# Minibinder variants against the Halomonas CxxH/CxxC protein

Target, the CxxH/CxxC protein from Halomonas: MRPITLDLDPQGRRILSCACGTIEIARANDWQEFTIEALDHDLARVTCDRCDRQARLGLDVEPSPSPQPTW

Starting binder: SKKEIERLIKELAKKADEAEDTIAGVVNALELMAKIINKSRKKSTMRKLLRILRRMIRKFPKYDYLRYIYYLQLMRVLNA

All structures and effects on binding described here are computed predictions, not measurements.

## A34Q

A34Q, in binder helix 2, is predicted to destabilize the complex relative to the starting design. The alanine rests against target I23, whereas the glutamine mutant cannot be placed reliably on the target. A longer, polar side chain probably fits poorly against this hydrophobic surface.

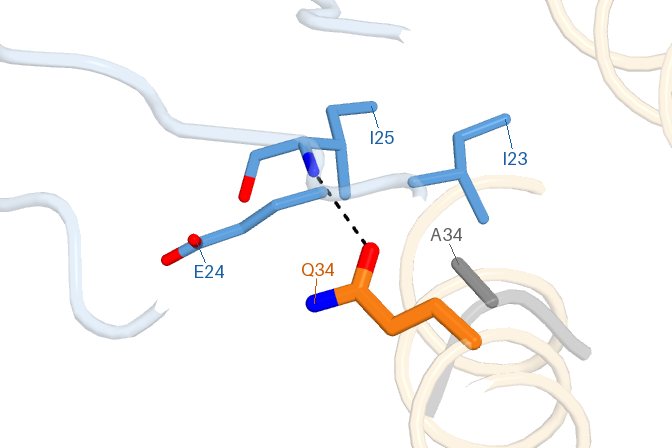
A34Q, with the old side chain in gray, the new one in orange and target I23, E24 and I25 in blue. The close-ups each come from a single predicted structure, whose polar contacts are dashed; some don't hold up in repeat predictions, and the text doesn't count them.

## Y70H

In helix 4, Y70H is expected to hurt badly. The tyrosine lies against target I23, and with histidine the model finds no dependable binding arrangement. The more polar ring may be a poor partner for isoleucine.

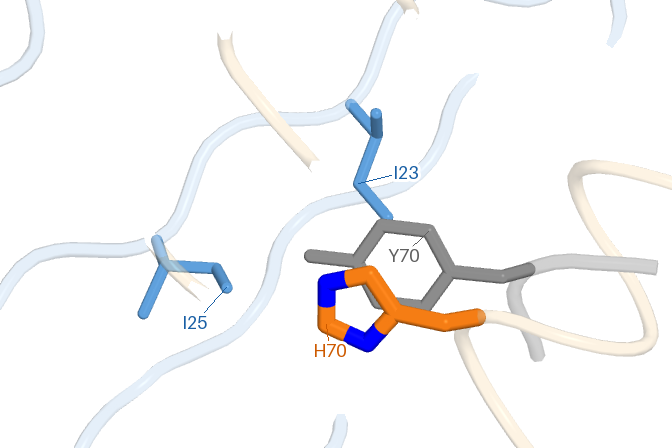
Y70H beside target I23 and I25.

## V27E

The helix 2 edit V27E is predicted to destabilize the complex. Valine only grazes target D9, P10, Q11 and R13, and the mutant's placement is uncertain. Although glutamate could in principle pair with R13, repulsion from D9 or partial burial of its charge may cost more.

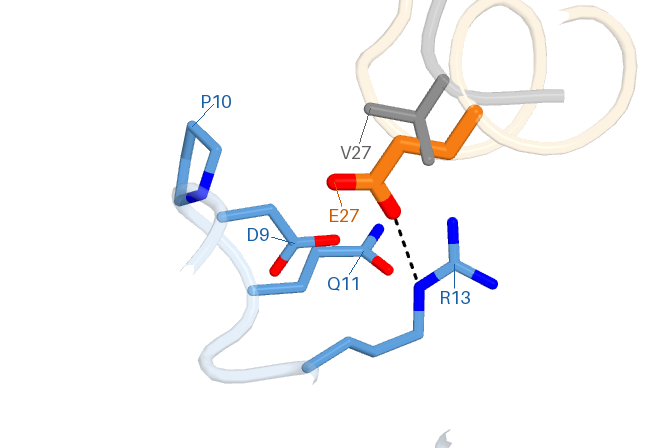
V27E with target D9, P10, Q11 and R13.

## N38H

A large destabilization is predicted for N38H, also in helix 2. The asparagine hydrogen-bonds to the backbone of target I23 and touches target E33, while its own backbone bonds to target R50. No reliable pose emerges with histidine, whose ring may be unable to reproduce the amide's bonding geometry.

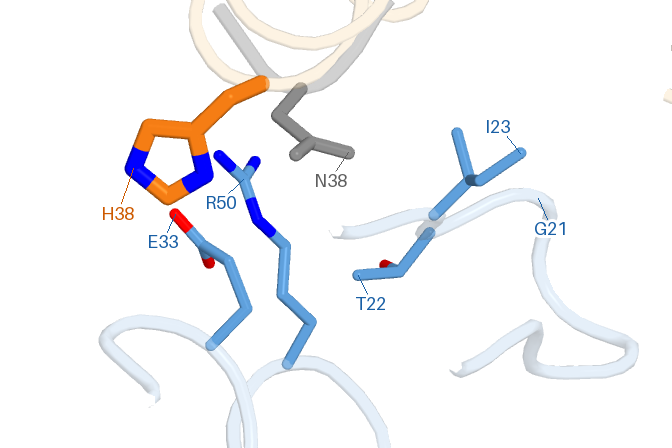
N38H near target T22, I23, E33 and R50.

## N38D

N38D is likewise expected to hurt severely, and its position on the target is unresolved. Aspartate is about the size of asparagine but lacks its hydrogen-bond donor and brings a negative charge near target E33. Together, the two substitutions suggest that the neutral amide itself matters.

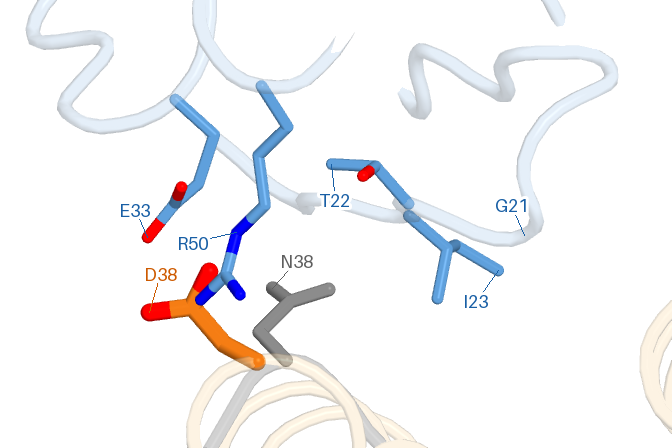
N38D near target T22, I23, E33 and R50.

## I23S

I23S, in helix 2 of the binder, is expected to hurt. The isoleucine sits against target P10 and Q11, while the serine mutant has no trustworthy pose, perhaps because it offers the proline too little nonpolar surface. The starting sequence remains the best design so far.

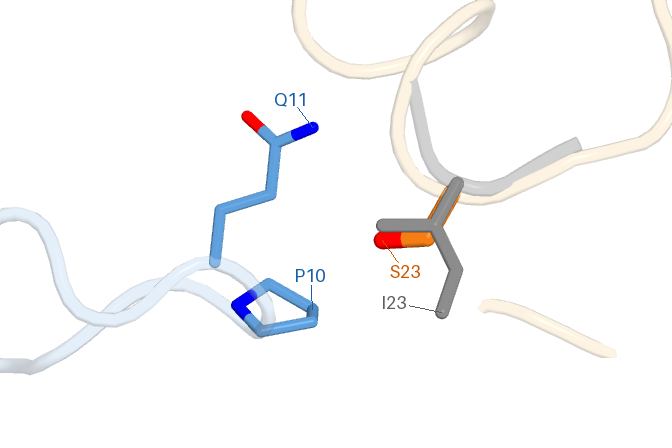
Binder edit I23S beside target P10 and Q11.

## I57K

I57K, in helix 3, is predicted to stabilize the complex and is carried forward. Isoleucine makes no lasting contact with the target, but lysine lies against W71, the target's last residue. Its long aliphatic stem and positive tip plausibly suit the tryptophan ring. Binder L53 also gains contact with W71, binder D64 hydrogen-bonds to it, and binder R41 meets target G21.

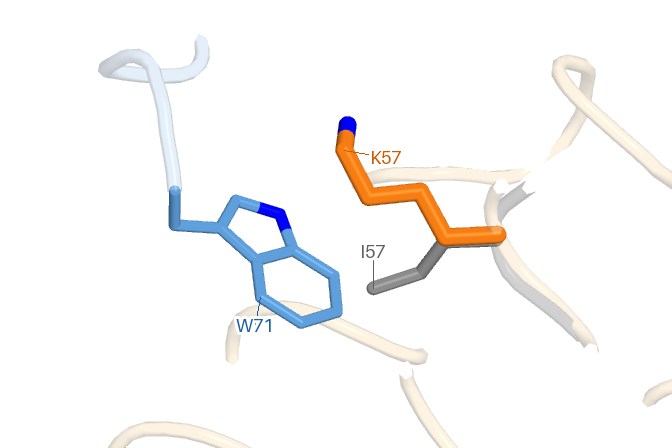
I57K with target W71.

## Y70V

Added to the I57K design, Y70V is expected to make little difference and is not kept. Valine only brushes target I23 and I25, where tyrosine rests firmly on I23. Other contacts shift both ways: binder Y63 gains target Q68, for example, while binder A34 loses target I23. Given the histidine result, nonpolar character may matter more here than a ring, though the two mutants have different backgrounds.

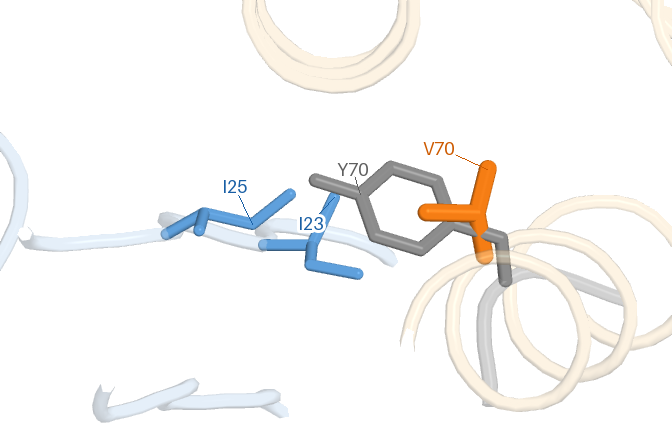
Y70V beside target I23 and I25.

## D64F

D64F, in helix 4, is predicted to destabilize the complex. Aspartate both touches and hydrogen-bonds to target W71. Phenylalanine contacts target Q68 instead, and binder K57 loses W71 too. A new contact between binder Y65 and target D9 apparently does not make up for the looser hold on the tryptophan.

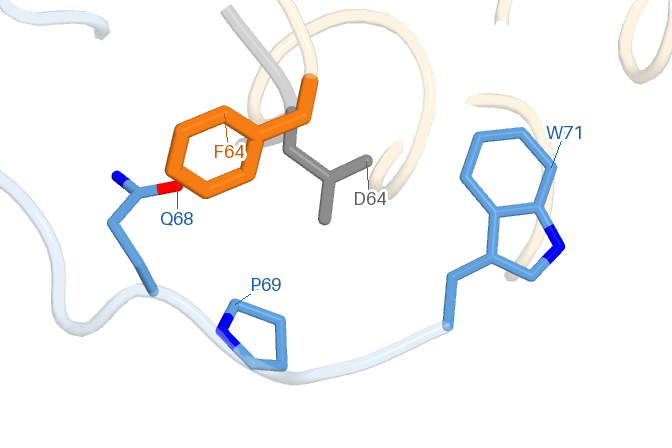
D64F with target Q68, P69 and W71.

## L72R

The helix 4 edit L72R is expected to help greatly, and it joins I57K in the best design so far. Leucine has no consistent partner on the target, whereas arginine hydrogen-bonds to target S17. Its reach and positive charge probably suit this polar strand surface, which includes the acidic target D7. Elsewhere, binder I23, Y63 and L66 gain contact with target P10, while binder V27 and N38 give up some packing.

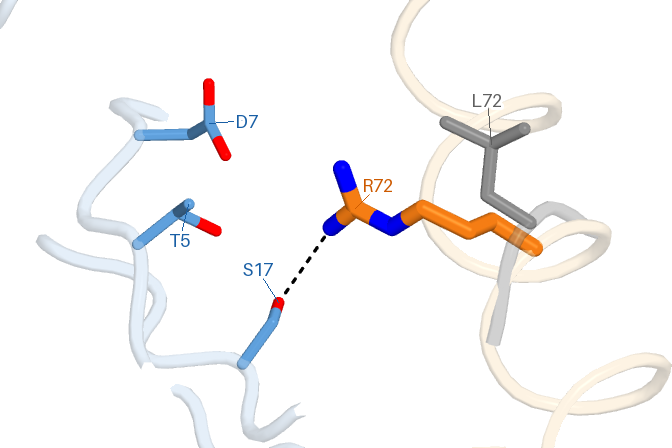
L72R with target T5, D7 and S17.

## Y65F

Removing a hydroxyl from helix 4 through Y65F is predicted to destabilize the complex. Tyrosine hydrogen-bonds to target D7, while phenylalanine merely skims target L8. The bond from binder D64 to target W71 also disappears. The likely problem is that polar contacts are lost with almost nothing in return.

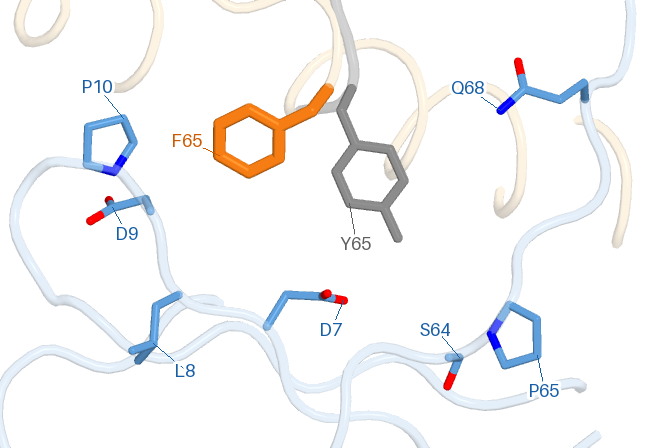
Y65F near target D7, L8, D9 and P10.

## L66F

Predicted stability is essentially unchanged by L66F in helix 4, so leucine stays. Phenylalanine keeps the contacts with target D9 and P10 and adds target I15, while binder R41 loses its packing against target R50. The site seems to have room for a ring without rewarding it.

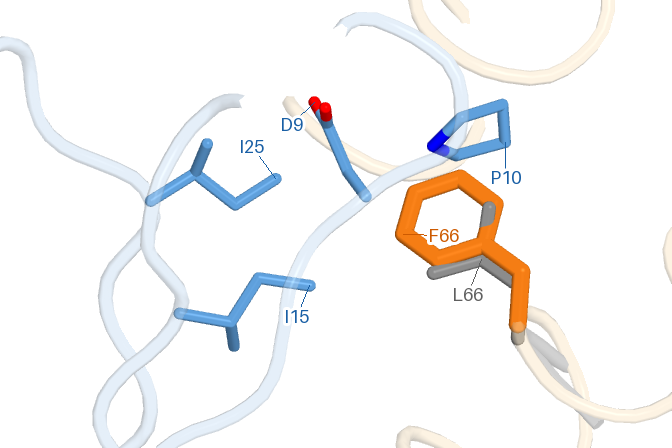
L66F with target D9, P10, I15 and I25.

## Y65W

Y65W is expected neither to help nor to hurt, and is not carried forward. Tryptophan gives up the hydrogen bond to target D7 but lies against target D9, P10 and Q68, and its backbone bonds to Q68. These contacts may provide the compensation that phenylalanine lacks.

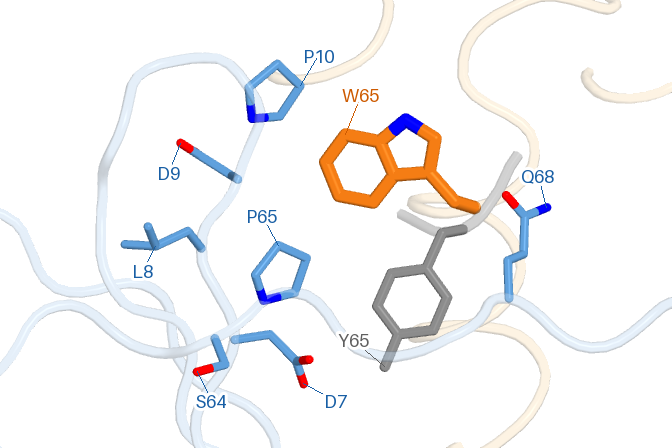
Y65W near target D7, D9, P10 and Q68.

## R67L

R67L, in helix 4, is predicted to stabilize the complex, so the best design so far now carries it alongside I57K and L72R. Both side chains contact target W71, but leucine may offer the ring a better-fitting nonpolar surface. Binder V27 and N38 regain target I25 and T22, respectively. Meanwhile, binder R41 loses its bond to the backbone of target C20, and binder L66 loses target D9 and P10.

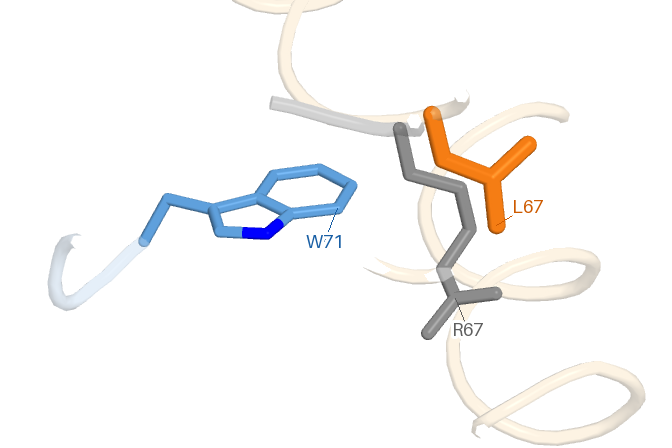
R67L beside target W71.

## L67V

Shortening that side chain with L67V is expected to hurt considerably. Valine still touches target W71, so that contact alone does not explain the result. Its shorter, beta-branched shape may shift how the binder sits: despite some gains elsewhere, binder I23 and Y63 lose target P10, and binder N38 loses target E33. Valine is also less favorable than leucine in a helix.

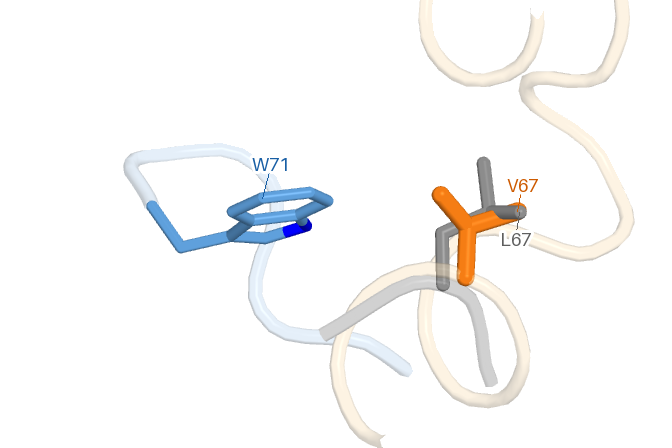
L67V beside target W71.

## L67F

L67F is predicted to destabilize the complex too, though less sharply. Phenylalanine maintains contact with target W71, and binder I23 and V27 pick up target R13. However, binder E31 loses its salt bridge to R13, and binder I23 and Y63 again lose target P10. The position appears to prefer leucine's particular shape over other hydrophobic options tried.

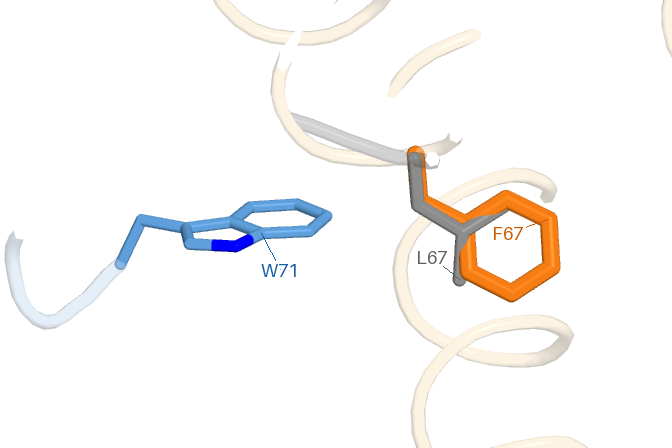
L67F beside target W71.

## V77E

Near the end of helix 4, V77E is predicted to destabilize the complex strongly. Valine makes only glancing contact with target C20 and G21, while glutamate presses against G21 and hydrogen-bonds to its backbone. Other contacts appear too, but binder I23, E31 and N38 lose their links to target P10, R13 and E33, respectively. Accommodating a charge here may pull helix 2 out of place, outweighing the new bond.

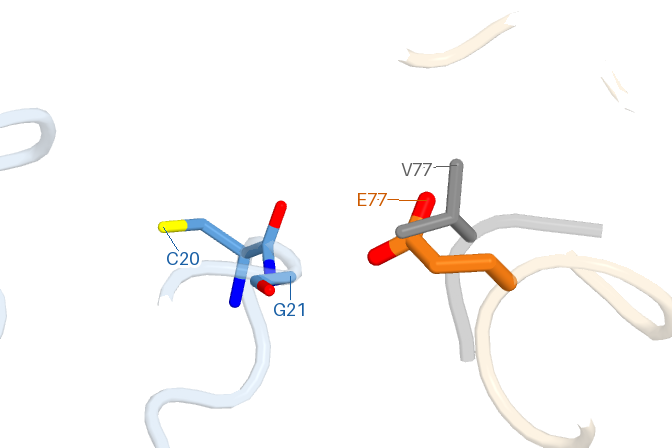
V77E with target C20 and G21.

## K39R

K39R, in helix 2, is expected to be neutral and is not kept. Lysine and arginine both sit at the fringe of target R50, so the edit changes neither charge nor contact appreciably.

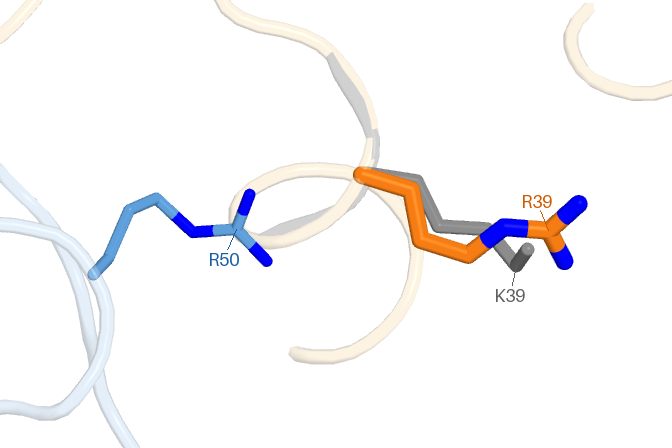
K39R near target R50.

## I57K, R67L and L72R together

The best design overall carries these three edits and is predicted to form a far more stable complex than the starting binder, with a confidently modelled interface.

Final binder: SKKEIERLIKELAKKADEAEDTIAGVVNALELMAKIINKSRKKSTMRKLLRILRRMKRKFPKYDYLLYIYYRQLMRVLNA

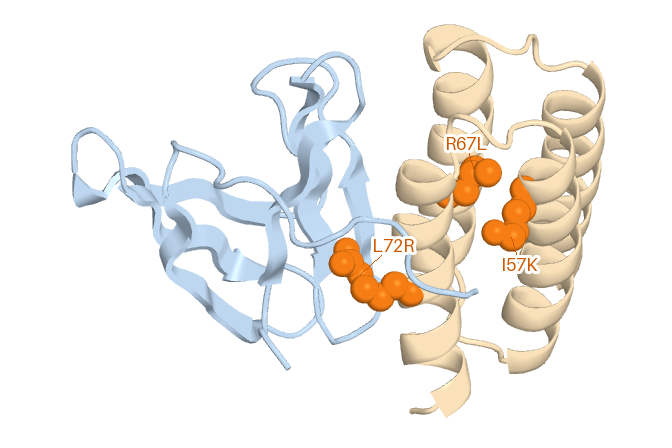
The whole final complex, with the target in pale blue, the binder in pale orange and the side chains changed by I57K, R67L and L72R as orange spheres.

## What the predictions favor

Along the target's strands, the predictions favor well-placed hydrogen-bond donors. Binder N38 bonds to the backbone of target I23, and neither histidine nor aspartate substitutes for it. Binder R72 bonds to target S17 and, in the final model, forms a salt bridge with target D7, which also accepts a bond from binder Y65. Binder Q73 and R76 engage the target backbone around C18, and binder E31 pairs with target R13 and R27, though no mutant tests these three positions.

Nonpolar side chains are favored at binder positions 34 and 70, facing target I23. Alanine is preferred to glutamine at 34, and either tyrosine or valine serves at 70. The same preference holds for binder I23 against target P10 and binder V27 against target I25.

Target W71 is best accommodated by a mixed pocket on the binder: lysine at 57, a hydrogen-bonding aspartate at 64 and leucine at 67, supported by L53, Y68 and Y71.

On the binder, the predictions argue against acidic residues at 27, 38 and 77, polar replacements at 23, 34 and 70, phenylalanine at 64 or 65, and exchanging leucine at 67 for valine or phenylalanine. Extra contacts alone, as with L66F or V77E, do not ensure better predicted binding.